The target is Plasmid pARN4, from Sulfolobaceae, possibly a single domain of the protein.

Target sequence: MSLVQLVEKVAKKYNIKVNSLPNGVIILVKNGVGFVQIAAVRDVYYVRYLTKNEAYIVHKLNEKIIELILEEKLDETKALKIPDV

Starting binder: QKEEEEEKREFKRKFQKLVNLAKELFKSGKTKKEVKKVMKKEAKKNGFSEFQFLFIASLGFYFYLKGKEFDYDKYFGQ

Structure prediction before any mutation:
Amino acid sequence: MSLVQLVEKVAKKYNIKVNSLPNGVIILVKNGVGFVQIAAVRDVYYVRYLTKNEAYIVHKLNEKIIELILEEKLDETKALKIPDV
Amino acid sequence: QKEEEEEKREFKRKFQKLVNLAKELFKSGKTKKEVKKVMKKEAKKNGFSEFQFLFIASLGFYFYLKGKEFDYDKYFGQ
């Protein structure tokens, strides 16, 4: 199962649309507004919350972690929080 | 095989260099906007995508705020 397919599977539960860009970036759209970007960079995942200037480095992206991303419940036990520029 | 390893080493070297550059730009007093302008240009020169330069700049800012050094292997290879 591809990353996009996995994200789509989980996002369906939350009524969140998934847009895949040509460069491999995934945009999660909630209520017509892009609120999260996800991209793989080598062996890690860069997760940006577009509406609140937060970003995270995530080393594992499974259904549970994606649920936490969509619920905005990532914490320091699952991800490294970094500032968004 | 051997070409793939050289490609990984070059990616790591360039990524490390650019994060260090972003950190030094913030340390010198540049704004987020100013740093992003520089990093977009420098990352493109080194074959990084538009998304990757934002990630690099964010890491530079993070390590600037923490007063710590970015180590690629610590955060990506381990």

All structures and outcomes here are computed predictions, untested by experiment.

## Candidate 1

Q: Binder Ser58 hydrogen-bonds to target Tyr46 and the Pro83 backbone, while binder Phe76 rests on target Val44. What do S58M and F76N do?

A: The pair comes out far behind the starting binder, our initial template, in the prediction. No reliable binding position emerges, and either mutation could be responsible.

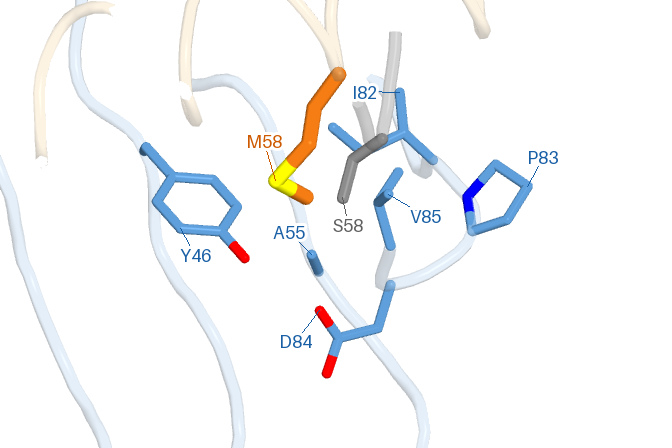
S58M near target Tyr46 and Pro83, with the old side chain gray, the new orange and target residues blue. Each close-up shows one of several predicted models, with close polar atoms joined by dashes; some don't hold up in repeat predictions, and the text doesn't count them.

## Candidate 2

Q: What about F76L alone, at that same contact with target Val44?

A: The prediction puts it far ahead, and it becomes the template. Leu76 keeps target Val44 and adds Ile57, suggesting that a branched aliphatic group fits better than a ring. Binder Ser58 gains a hydrogen bond to the target's Val85 backbone, while binder Tyr75 leaves target Leu80.

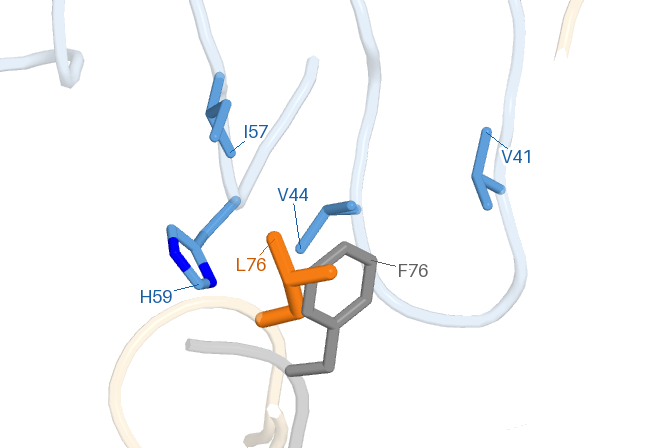
F76L beside target Val44 and Ile57.

## Candidate 3

Q: Binder Phe51 covers target Val25, Gln37, Ala39 and Tyr46; binder Phe61 meets target Pro83 and Val85. How do F51W and F61Y fare?

A: They come out about level, so the template stays. Trp51 trades target Gln37 for Ala40 and Val41, and Tyr61 keeps the same partners. Binder Ser58 loses its bond to target Tyr46.

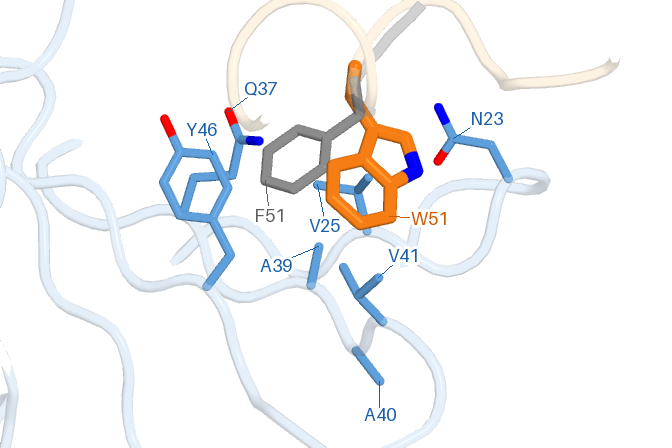
F51W among target Val25, Ala39, Val41 and Tyr46.

## Candidate 4

Q: Binder Lys8 leans on target Arg42, and binder Phe11 on target Val41 and Arg42. What follows from K8V and F11Q?

A: This candidate falls far behind. Val8 hardly reaches target Arg42; Gln11 hydrogen-bonds to it but leaves Val41. Binder Ser58 also loses its bond to target Val85. Reduced hydrophobic cover may outweigh contacts gained elsewhere.

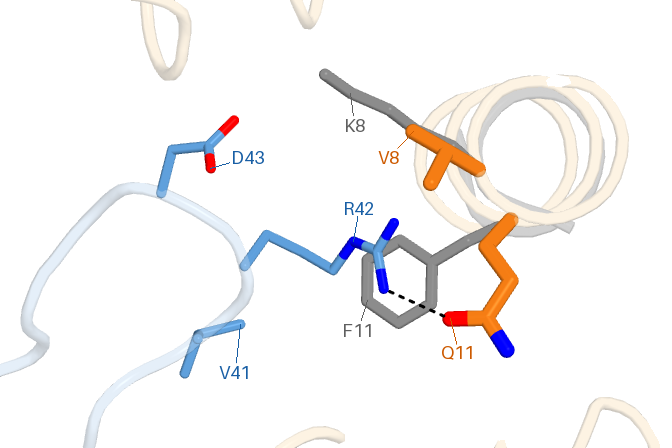
K8V and F11Q near target Val41 and Arg42.

## Candidate 5

Q: Binder Leu54 grazes target Tyr46, Arg48 and Val85, and binder Tyr75 makes a backbone hydrogen bond to target His59. Where do L54F and Y75F land?

A: Far behind in the prediction. Phe54 meets target Arg48, and Phe75 target Ile57 and Leu80. However, binder Lys32 leaves target Val85 and binder Phe55 leaves target Val44 and Ile82, suggesting an unfavorable shift across the interface.

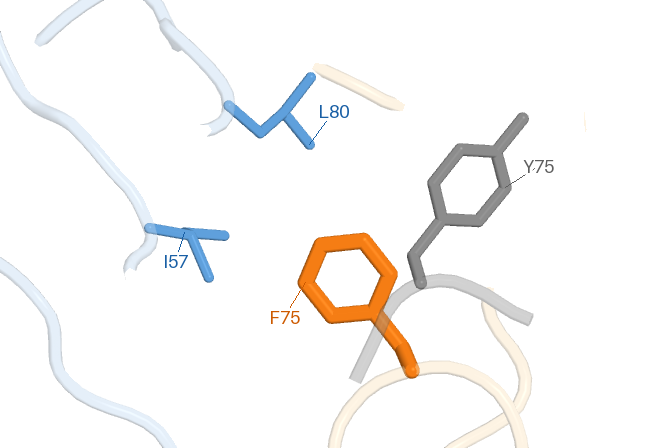
Y75F beside target Ile57 and Leu80.

## Candidate 6

Q: Binder Ser58 hydrogen-bonds to target Tyr46 and the backbone of Pro83 and Val85. What does S58N do?

A: It comes out behind. Asn58 bonds to target Tyr46, Asp84 and the Val85 backbone, but only rests against Pro83. Serine's small hydroxyl may fit this stretch of backbone better.

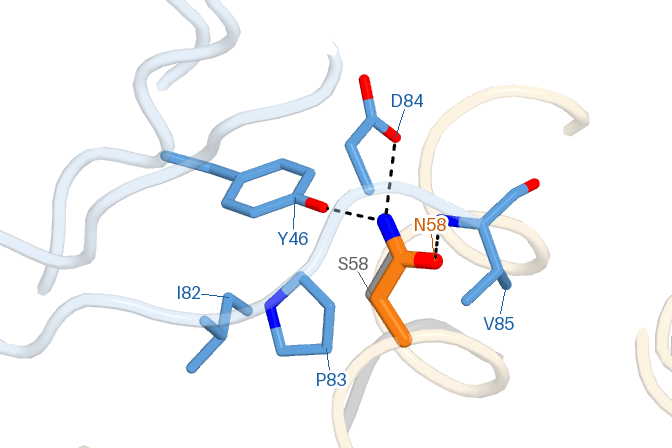
S58N with target Tyr46, Pro83, Asp84 and Val85.

## Candidate 7

Q: Binder Lys32 lies against target Val85. How does K32F compare?

A: The prediction leaves it far behind, without a dependable docking arrangement. Val85 ends the target chain shown, so a flexible, positive side chain may suit the terminal carboxylate better than a ring.

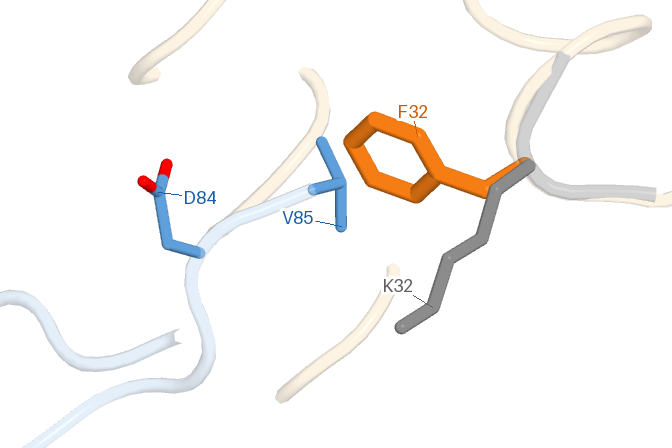
K32F overlaid on the template's pose, near target Asp84 and Val85.

## Candidate 8

Q: Binder Phe51 still covers target Val25, Gln37, Ala39 and Tyr46. What happens with F51L?

A: It comes out ahead and is carried forward. Leu51 touches just target Ala39 and Tyr46, and binder Ser58 loses its bond to that tyrosine. These contacts do not explain the gain.

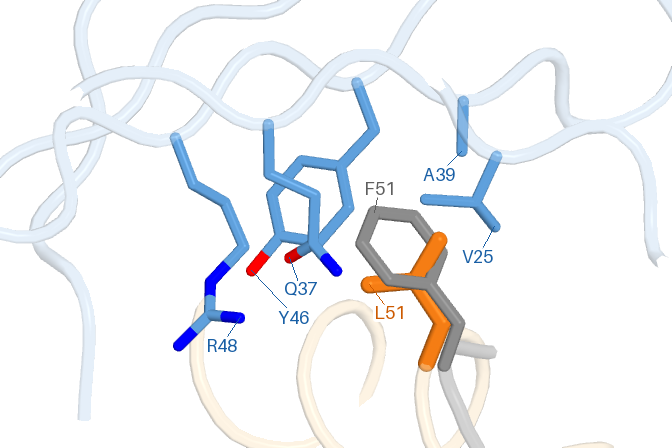
F51L facing target Ala39 and Tyr46.

## Candidate 9

Q: Binder Leu59 sits against target Ile82. What is the effect of L59Y?

A: The candidate drops far behind and cannot be placed with confidence. Tyrosine is probably too bulky or polar for this hydrophobic spot.

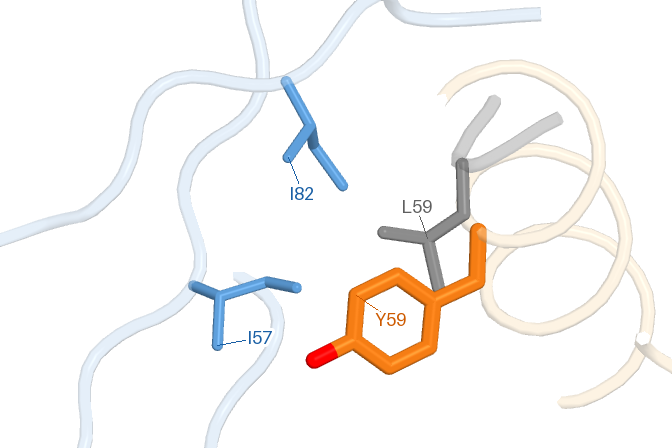
L59Y near target Ile57 and Ile82.

## Candidate 10

Q: In the binder's third helix, Leu54 skims target Tyr46, Arg48 and Val85, while Phe55 contacts target Val41, Val44, Tyr46, Ile57 and Ile82. What about L54Q with F55L?

A: Together they move ahead in the prediction, giving a new template. Gln54 settles against target Arg48, and Leu55 retains target Val41, Tyr46 and Ile57. A polar neighbor may suit the arginine, though neither mutation is tested alone.

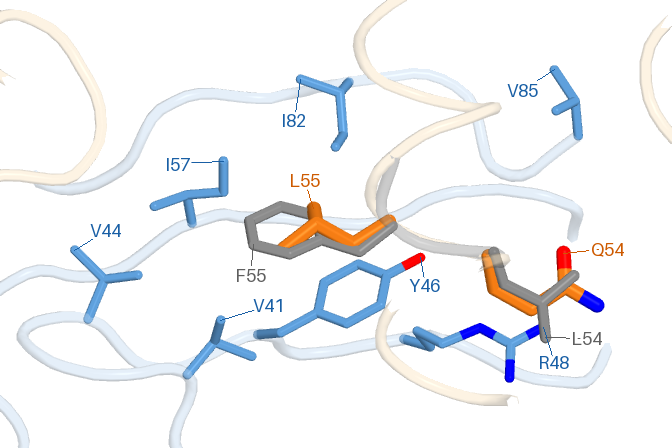
L54Q and F55L with target Val41, Tyr46, Arg48 and Ile57.

## Candidate 11

Q: Binder Lys8 brushes target Arg42, and binder Ala57 target Val85. The binder's loop residue Ser49 has no steady partner, while its Leu51 now meets target Gln37, Ala39 and Tyr46. How do K8D, S49L, L51H and A57V fare?

A: The set comes out ahead, and all four enter the template. Asp8 forms a salt bridge with target Arg42, Leu49 reaches target Asn23, His51 lies on target Val25 and Ala39, and Val57 meets target Val85. Binder Gln54 gains hydrogen bonds to target Gln37 and Arg48. Charge pairing and closer packing may both help, but their shares cannot be separated.

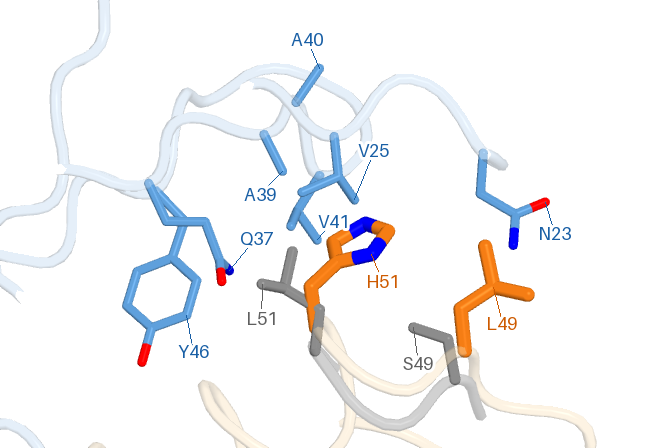
S49L and L51H near target Asn23, Val25 and Ala39.

## Candidate 12

Q: Binder Leu55 touches target Val41, Tyr46 and Ile57; binder Ser58 bonds to the target backbone at Pro83 and Val85. What do L55W and S58V bring?

A: They finish far behind, with no trustworthy model of the complex. Tryptophan may crowd the site, and valine lacks serine's hydroxyl.

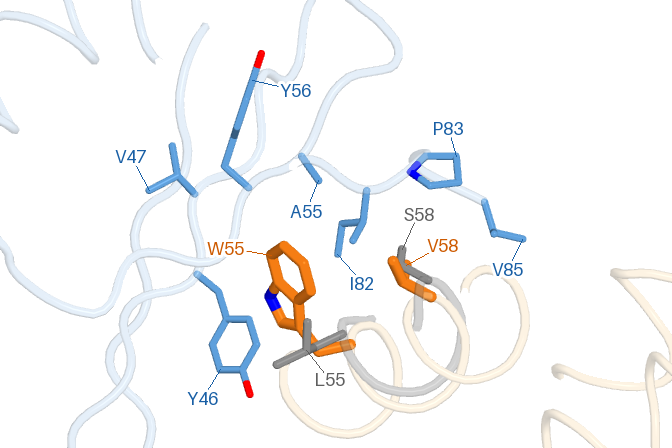
L55W and S58V near target Tyr46, Ile82 and Pro83.

## Candidate 13

Q: What if S58Y alone replaces that serine beside target Pro83 and Val85?

A: In the prediction it trails far behind, its placement uncertain. Tyrosine's hydroxyl probably sits too far out to reproduce serine's bonds.

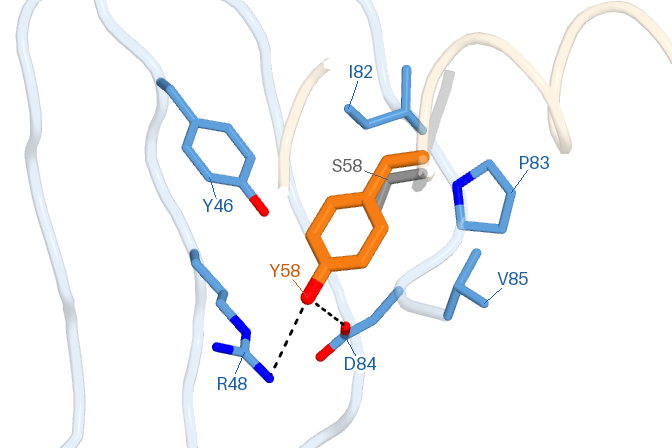
S58Y near target Tyr46, Pro83 and Val85.

## Candidate 14

Q: Binder Lys36 touches target Val85 and hydrogen-bonds to its backbone. How does K36R do?

A: It is roughly even with the template, which stays. Arg36 scarcely reaches target Val85, suggesting the bond is dispensable.

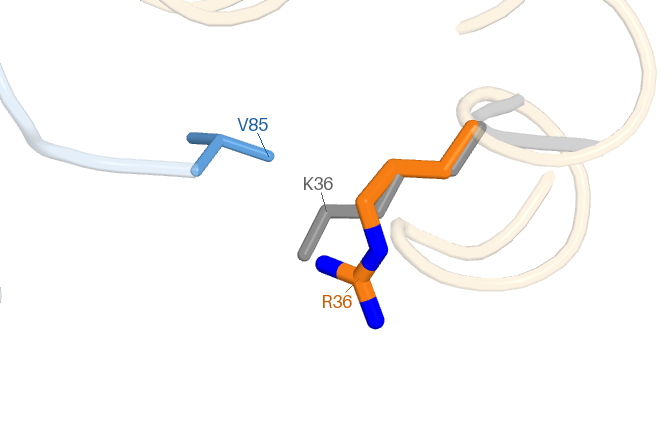
K36R beside target Val85.

## Candidate 15

Q: What does K36L do at the same contact with target Val85?

A: The prediction is essentially unchanged, and lysine is retained. Leu36 touches target Val85 without the hydrogen bond, while binder Gln78 gains one to target Asp43. Position 36 appears tolerant.

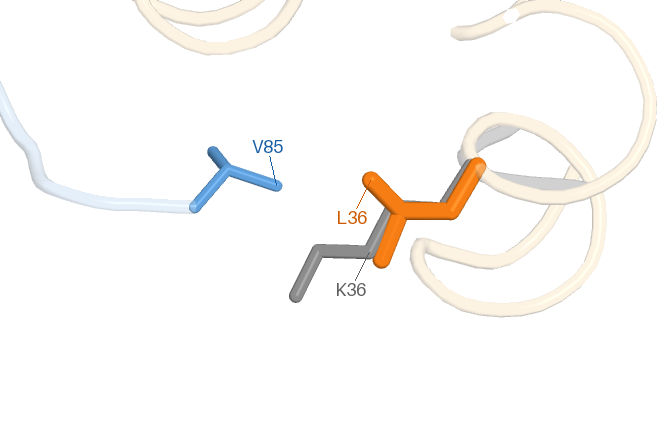
K36L beside target Val85.

## Candidate 16

Q: Binder Lys32 also rests on target Val85. Where does K32R land?

A: About level, so it is not adopted. Arg32 preserves the contact, consistent with this site accepting long, positive side chains.

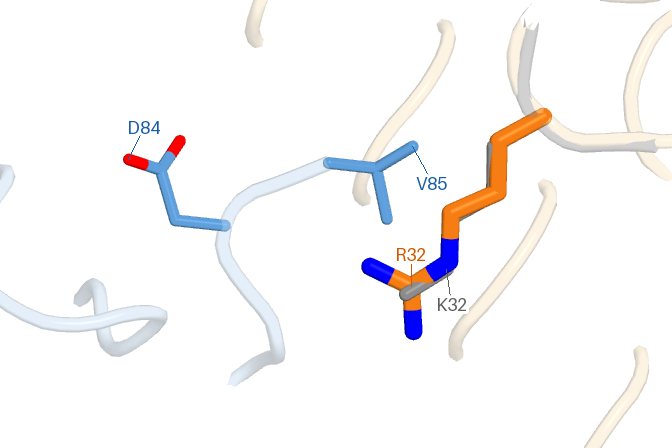
K32R near target Asp84 and Val85.

## Candidate 17

Q: Binder Phe26 grazes target Val85, and binder Gln78 target Asp43. Binder Leu55 contacts target Val41, Tyr46 and Ile57, and binder Leu76 target Val44 and Ile57. What follows from F26L, L55Q, L76F and Q78M?

A: The combination comes out far behind, lacking a reliable binding position. Reversing the earlier gain at 76 and making 55 polar are both plausible causes.

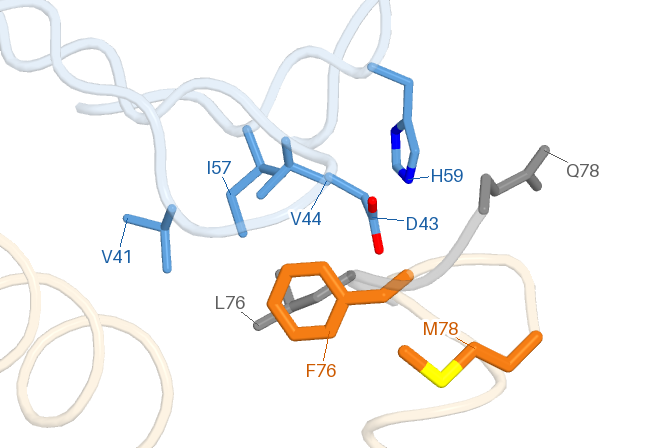
L76F and Q78M overlaid on the template's pose, near target Asp43, Val44 and Ile57.

## Candidate 18

Q: Binder Phe11 meets target Val41 and Arg42, and binder Leu49 target Asn23. Binder Tyr62 covers target Leu80, Ile82 and Pro83, and binder Leu76 target Val44 and Ile57. How do F11K, L49K, Y62Q and L76M compare?

A: The prediction places them far behind and yields no clear arrangement. Losing aromatic packing, or adding positive charge near target Arg42, could be responsible.

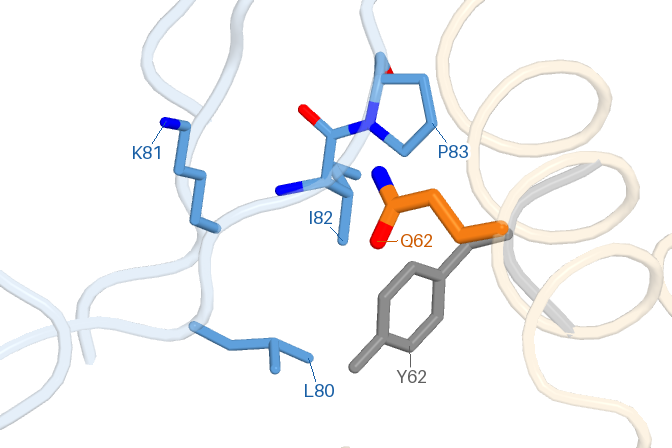
Y62Q overlaid on the template's pose, beside target Leu80, Ile82 and Pro83.

## Candidate 19

Q: Binder Leu55 sits on target Val41, Tyr46 and Ile57, and binder Ser58 bonds to target Pro83 and Val85. Binder Leu65 and Tyr72 skim target Pro83 and Arg42, respectively. What about L55I, S58Y, L65Y and Y72Q?

A: They come out far behind, with no convincing placement. S58Y does the same alone, so it may suffice to explain this.

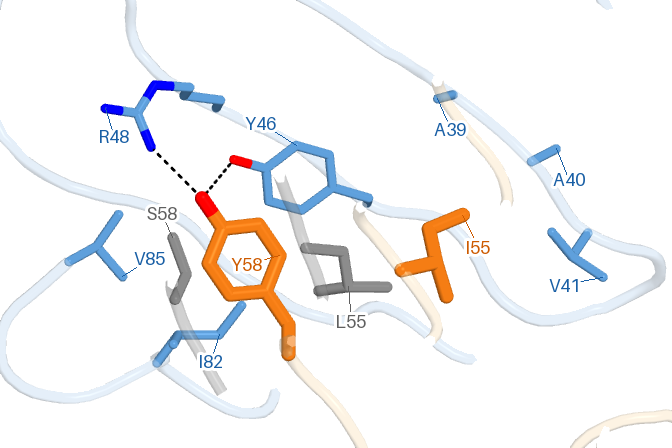
L55I and S58Y near target Val41, Tyr46 and Ile82.

## What the predictions favor

The best design is candidate 11, far ahead of the starting binder in the prediction. It carries K8D, S49L, F51H, L54Q, F55L, A57V and F76L.

Final sequence: QKEEEEEDREFKRKFQKLVNLAKELFKSGKTKKEVKKVMKKEAKKNGFLEHQFQLIVSLGFYFYLKGKEFDYDKYLGQ

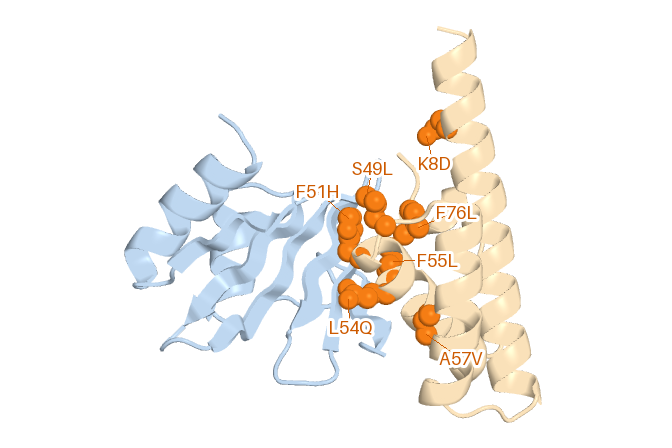
The final complex, with the target pale blue, the binder pale orange and side chains changed from the start as orange spheres.

The predictions favor moderately sized hydrophobic residues at the center: binder Leu55, Leu59 and Leu76 cover the target's strand residues Val41, Val44, Tyr46, Ile57 and Ile82. Aromatics remain around them, with binder Phe11 on target Val41 and Arg42, and binder Phe61 and Tyr62 along the target's final stretch. There, binder position 58 does best as serine, bonding to the target backbone, and position 32 as lysine or arginine. Position 36 is permissive.

At binder position 51, leucine comes out ahead of phenylalanine, and the best design has histidine. That design also pairs binder Asp8 with target Arg42 and binder Gln54 with target Gln37 and Arg48, and adds packing through binder Leu49 and Val57. These choices, like His51 and Leu55, are supported only in combination.

The predictions argue against enlarging binder Ser58, and against phenylalanine at 32 or 76 and tyrosine at 59. Less certainly, because other mutations accompany them, they disfavor polar replacements at binder positions 11, 55 and 62.